The target is bacterial small ribosomal subunit protein uS8.

Target sequence: MIIDPIGDLLTRVRNAYLSRKIEVKVPYSKIKEDISKILKKNKYISDFEVVDEGNNKKSILLKLNDVRVTKYIPTLTRISKPGQRIYVGARDIKKSRNGHGIYIISTPKGVITGYEARSLNVGGELLCEVY

Starting minibinder sequence: GEEEEELERIIEEGVDLYNESLDLAIEMYENGFYEEYRRFYSEVERVFNDFLRVALRERRRLQ

In silico complex, binder last:
Amino acid sequence: MIIDPIGDLLTRVRNAYLSRKIEVKVPYSKIKEDISKILKKNKYISDFEVVDEGNNKKSILLKLNDVRVTKYIPTLTRISKPGQRIYVGARDIKKSRNGHGIYIISTPKGVITGYEARSLNVGGELLCEVY
Amino acid sequence: GEEEEELERIIEEGVDLYNESLDLAIEMYENGFYEEYRRFYSEVERVFNDFLRVALRERRRLQ
């Protein structure tokens, strides 16, 4: 088994929501920051910031939606894994939950949603689904 | 009520412990203790999943 930064991020966000926390901190990586940007843009989290912990270590502090107010806990599903990578072409990217969710895809144009990837006519590695 | 608030505190503390355990697992991996990492991570995940299943069932009962 090898380390999965994306899986770590998704798991900590899910558990934070389930425990009704309003924030959660994860160890930094570039891919986690890129995914956090998409989660914020699509309102699955309220905000995030990169925090310098010293000694060349950084964290991402994610500010979560208050589930006591929203009454909704997002589902975050890992798709492509270090042991089994999943790639899709632009034409094969489907709508998540009939348009009520998103796919997050790593492409030559960056880490973007499935909708954006289709619009840009690019495919890539299907990282996760959020709804 | 007071019972519901205590359950929420227990869930929050359980998640905190789980996150600390994940941090330790990552440290094991980064220091080359791969077999220790694999065994520890597997046990942590099993214990936490059991904890969460029971805690969330109790949450539904109290609502």

All structures and binding effects described here are computed predictions, and none has been measured.

The first candidate makes two swaps in helix 1 of the starting binder, E12D and D23G, and predicted affinity decreases sharply. In the starting design, E12 forms a salt bridge with target K21 and D23 forms one with target R12. Aspartate shortens the first side chain, while glycine removes the second and tends to destabilize helices. Either could matter, but the candidate cannot be placed reliably on the target. The starting design remains the template, the best design so far, on which new swaps are made.

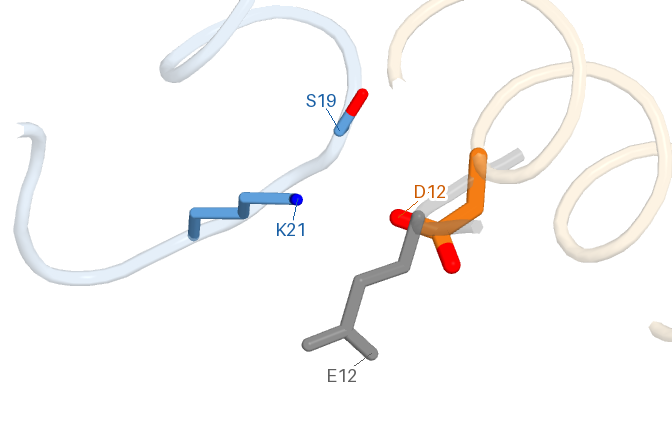
Binder swap E12D near target S19 and K21, with the old side chain in gray, the new one in orange and target residues in blue. Here and below, any dashes link polar atoms that lie close in one sampled model; some don't hold up in repeat predictions, and the text doesn't count them.

With Y29V in helix 1 and F48T in helix 2, the binder is predicted to bind much more weakly. Y29 rests against target I3 and F48 against target N15. After the swaps, V29 meets target M1, T48 only grazes target N15, and binder N19 loses its contact with target R12. New contacts from binder I26 and E30 apparently cannot make up for the missing aromatic rings.

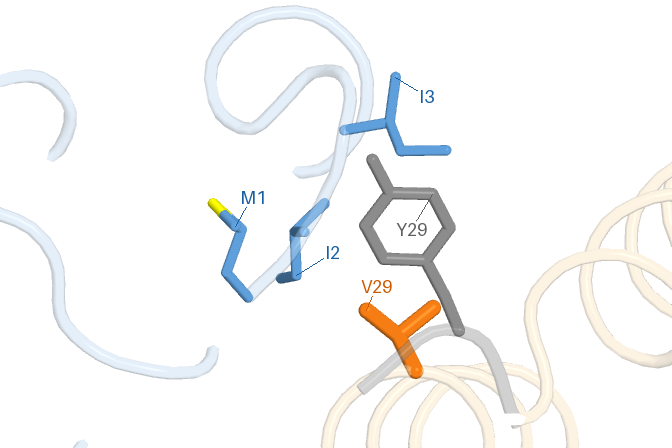
Binder swap Y29V beside target M1, I2 and I3.

Pairing Y37V in helix 2 with Q63D at the C-terminus is computed to be unfavorable. V37 still touches target M1, but D63 gives up the glutamine's faint contact with target R20. Elsewhere, binder L56 gains target L18 while N19 loses target R12. Valine may cover the methionine less well than a ring does, though the two swaps cannot be separated.

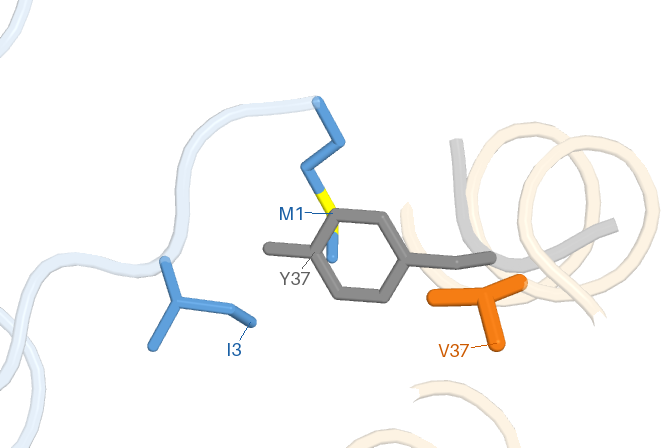
Binder swap Y37V with target M1 and I3.

The helix 1 swaps I11K and D16S are expected to reduce affinity greatly. In the template, I11 lies against target S19 and D16 pairs with target K21. The candidate has no dependable bound structure, but adding a positive charge and removing a negative one plausibly suits the area around target R20 and K21 poorly.

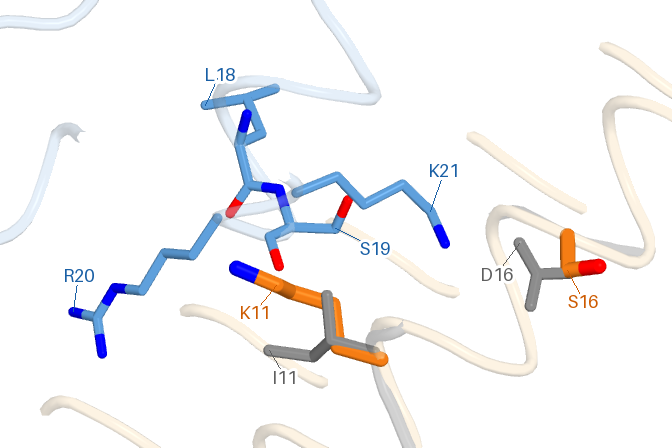
Binder swaps I11K and D16S, laid onto the template's pose, with target L18, S19, R20 and K21.

The next candidate combines N19D in helix 1 with Y41F and E43R in helix 2, and predicted affinity increases. The contacts offer little explanation: binder position 19 still lies against target R12, position 41 still meets target M1, and position 43 makes no lasting contact either way. An acid near the target's arginine may help electrostatically, but that is an inference. All three swaps enter the template.

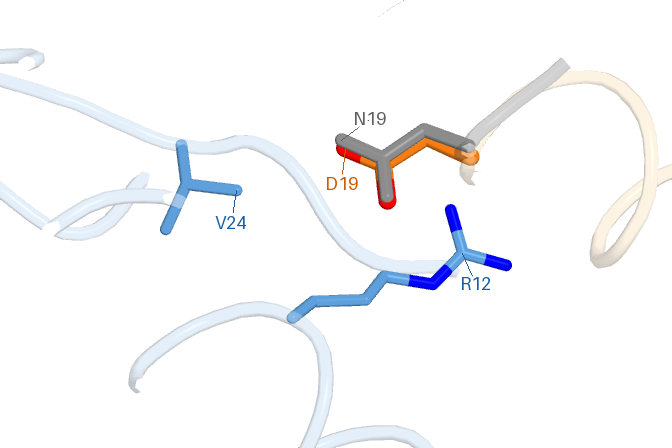
Binder swap N19D next to target R12 and V24.

Shortening two helix 1 acids, through E8D and E12D, gives a candidate predicted to bind far worse. Both salt bridges survive, from binder position 8 to target R20 and from position 12 to target K21. What disappears is the packing of E8 against that arginine, a small change that may not explain so large a drop. Keeping a charge pair does not guarantee keeping predicted affinity.

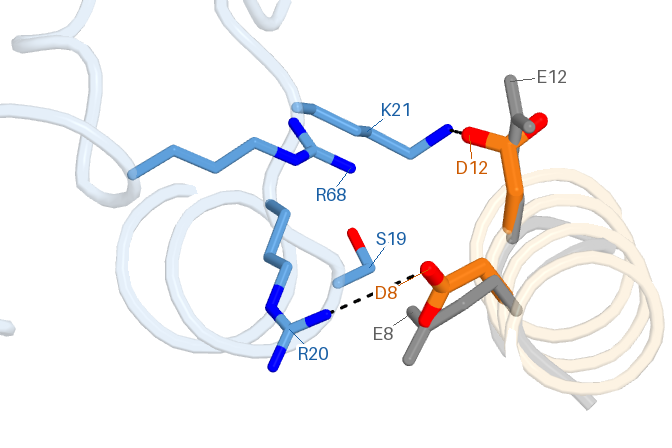
Binder swaps E8D and E12D among target S19, R20, K21 and R68.

When E12D is paired with D19W, predicted affinity again decreases steeply. The template's E12 bridges to target K21, and its D19 sits against target R12. No trustworthy arrangement emerges for the candidate. A bulky indole may be hard to fit beside the arginine, but E12D is also present in two earlier setbacks, so tryptophan cannot take the blame alone.

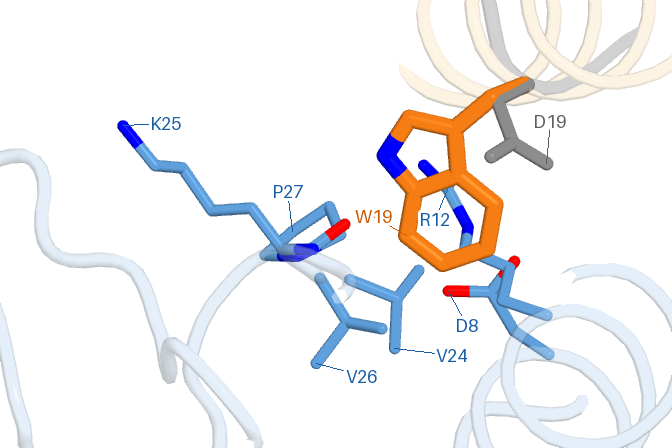
Binder swap D19W, overlaid on the template's pose, with target D8, R12 and V24 through P27.

E8L and L22E, both in helix 1, are computed to be strongly unfavorable. Leucine cannot reproduce the salt bridge from E8 to target R20, and glutamate puts a charge where L22 offers target R12 a nonpolar surface. The candidate's placement is uncertain, so its contacts cannot be read. Arginine has a hydrocarbon stem as well as a charged tip, and an acid need not be its best neighbor.

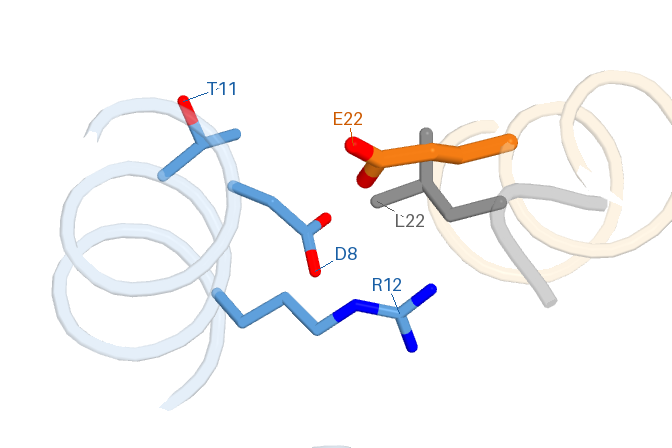
Binder swap L22E facing target D8, T11 and R12.

Together, E12F and D19N in helix 1 and L52E in helix 2 leave predicted affinity about the same. F12 leans on target K21 in place of the salt bridge, and N19 trades packing on target R12 for a backbone hydrogen bond to it and a hydrogen bond to target N15. Where L52 only brushes the surface, E52 pairs with target R14 and presses against target L18. Binder I11, V15 and F48 each give up a contact as others form, so gains and losses may cancel. The template is unchanged.

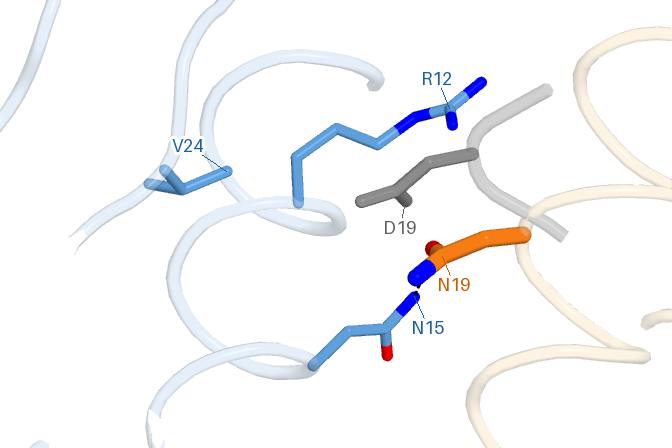
Binder swap D19N with target R12, N15 and V24.

A candidate carrying V15R and Y29F in helix 1 and L56I in helix 2 is predicted to bind much more weakly. In the template, V15 nestles among target N15, S19 and K21, while Y29 meets target I3 and L56 meets target L18. No reliable complex is obtained. A long cation in valine's place, near a target lysine, is a reasonable suspect, although the other swaps may contribute.

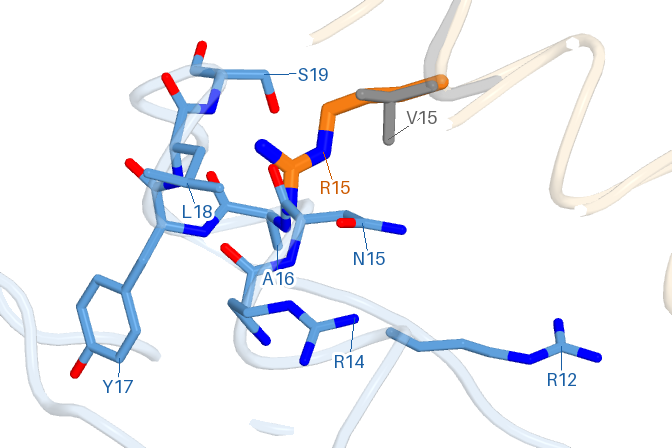
Binder swap V15R, laid onto the template's pose, with target R12 and R14 through S19.

E12S, together with the reversal F41Y, is expected to enhance affinity. Serine replaces the salt bridge to target K21 with hydrogen bonding to the same residue, partly through the backbone. Y41 does not steadily keep the contact that F41 makes with target M1. The contacts thus point to serine, whose small hydroxyl may suit a close approach, but neither swap is tested alone. Both are carried forward.

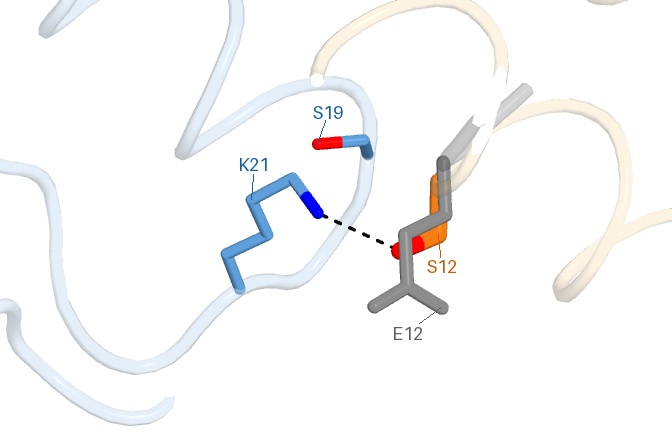
Binder swap E12S beside target S19 and K21.

On this template, I26T in helix 1 and F48Y in helix 2 cause a large decrease in predicted affinity. I26 makes a hydrophobic contact with target I3 that the smaller, more polar threonine does not maintain. Y48 hydrogen bonds to target N15 where F48 rests against it, and binder S12 and V15 each lose a contact with target K21. The new hydrogen bond seems a poor trade for these losses.

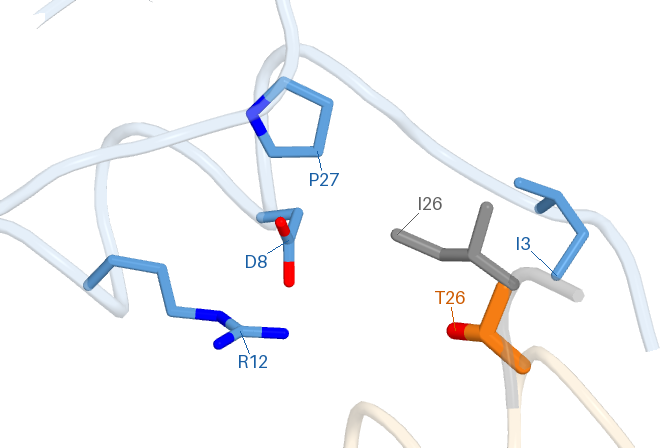
Binder swap I26T among target I3, D8, R12 and P27.

With D19E in helix 1 and S42D in helix 2, the candidate is predicted to bind far worse. D19 sits against target R12, whereas E19 merely skims target R12 and V24, and binder Y29 loses target I2. Position 42 has no stable contact before or after. This suggests that the longer acid fits position 19 poorly, although aspartate could also weaken helix 2.

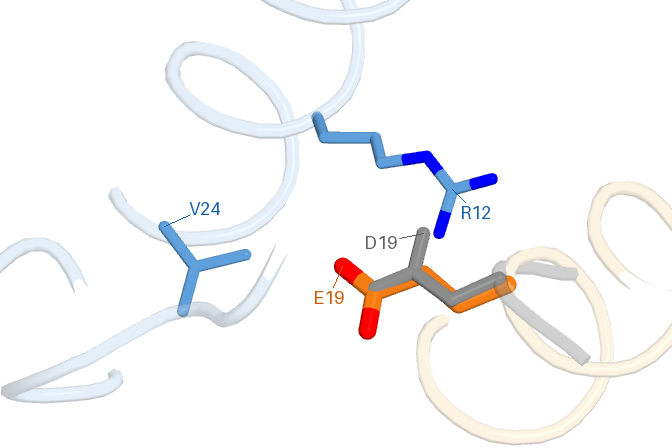
Binder swap D19E near target R12 and V24.

S21K in helix 1 and S42E in helix 2 are computed to be roughly neutral. Binder position 21 engages the target neither as serine nor as lysine. E42 reaches target M1, which S42 does not, while Y29 loses target I2. One contact at the target's N-terminus may simply offset the other, and neither swap is kept.

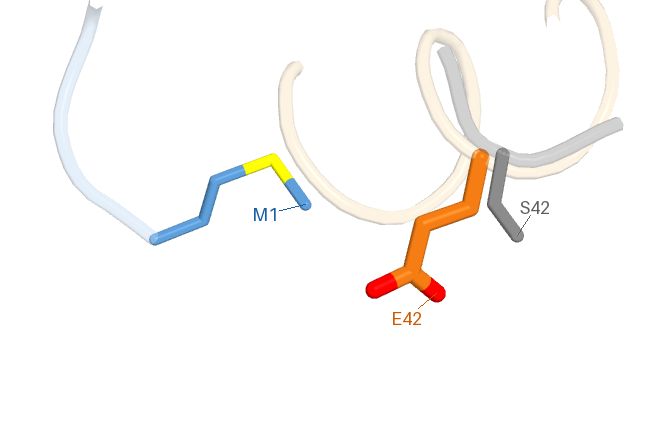
Binder swap S42E with target M1.

Combining D19E with L22Y in helix 1 is expected to reduce affinity substantially. E19 stays against target R12 and adds a salt bridge to it, but Y22 lies on target D8 instead of covering that arginine as L22 does. Binder S12 and V15 lose contacts with target K21, and Y29 loses target I2. Two larger side chains may disturb how the helix sits, outweighing the added charge pair.

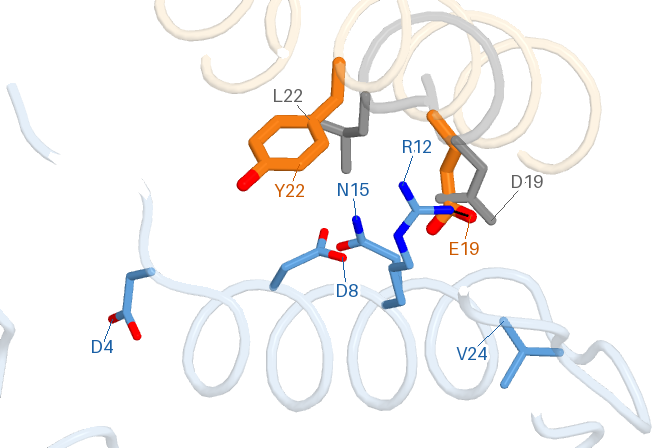
Binder swaps D19E and L22Y with target D4, D8, R12, N15 and V24.

Predicted affinity decreases greatly with L22E and Y29R in helix 1 plus R59N in helix 2. In the template, L22 covers target R12, Y29 covers target I2 and I3, and R59 hydrogen bonds to the backbone of target L18 while lying against the like-charged target R20. The candidate has no convincing bound position. Any relief of repulsion is probably outweighed by charging two packing positions or losing the arginine's reach.

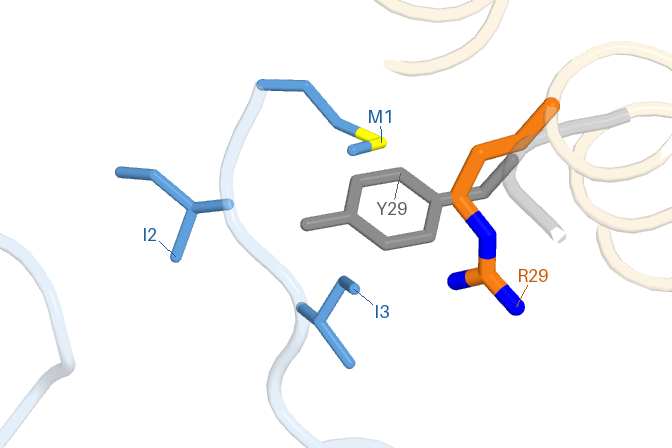
Binder swap Y29R beside target M1, I2 and I3.

With the helix 1 swaps E4K and V15L, the binder is predicted to bind more tightly. Position 4 makes no steady contact in either form. V15 touches target N15, S19 and K21, whereas L15 lies against target N15 and L18. Binder Y18 gains a hydrogen bond to target R14 and packing with target N15, and D19 gains a backbone hydrogen bond to target R12, while E8, I11 and S12 each lose a contact. The hydrophobic leucine pairing plausibly drives this rearrangement, though E4K may contribute. Both swaps are kept.

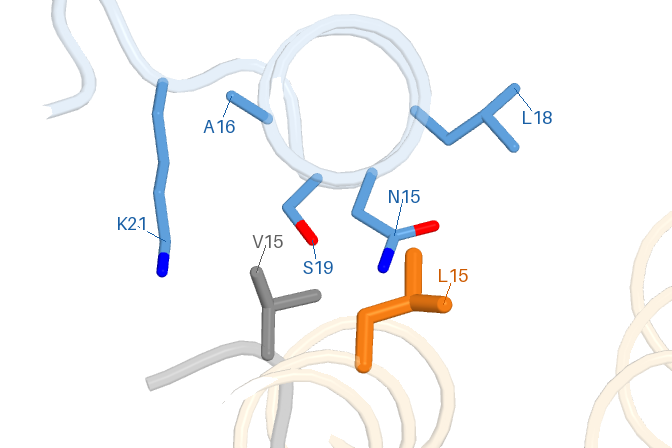
Binder swap V15L among target N15, A16, L18, S19 and K21.

This candidate is the best overall. It differs from the start by E4K, E12S, V15L, N19D and E43R, has a confidently modelled interface, and is predicted to bind far better.

Final sequence: GEEKEELERIISEGLDLYDESLDLAIEMYENGFYEEYRRFYSRVERVFNDFLRVALRERRRLQ

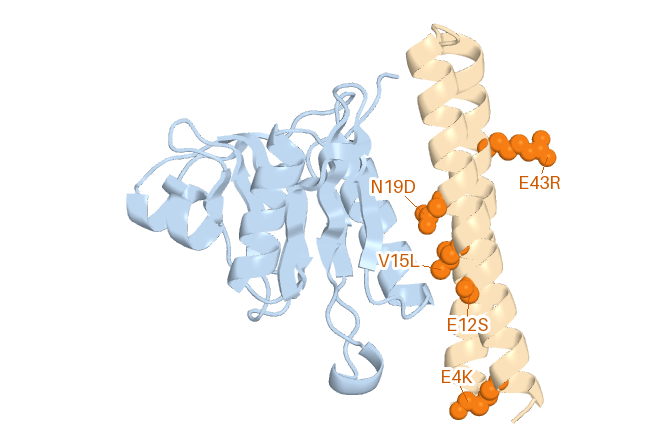
The whole final complex, with the target in pale blue, the binder in pale orange and side chains that differ from the start as orange spheres.

Against uS8, the predictions favor a binder whose helix 1 presents acids to the target's basic residues: E8 to R20, D16 to K21, and D19 and D23 to R12. Among these acids, they favor a small hydrogen-bonding serine at position 12, leucine at 15 against target N15 and L18, and leucine at 22 against target R12. Binder Y18, never varied, contacts target T11, R14 and N15.

The target's hydrophobic M1, I2 and I3 are covered in the best model mainly by nonpolar and aromatic side chains, binder I26, Y29, Y37 and Y41. Further along helix 2, L52 and L56 meet target L18, and R59 hydrogen bonds to its backbone.

Because every swap comes with others, the warnings apply to combinations. The predictions disfavor candidates that shrink binder positions 26, 29 or 37, replace F48, put charges at 11, 15, 22 or 29, or remove the acids at 8, 16 or 23. They also disfavor those with aspartate at 8 or 12, glutamate or tryptophan at 19, or tyrosine at 22. On this surface, a complementary charge appears to help only when the side chain also fits and the surrounding packing is preserved.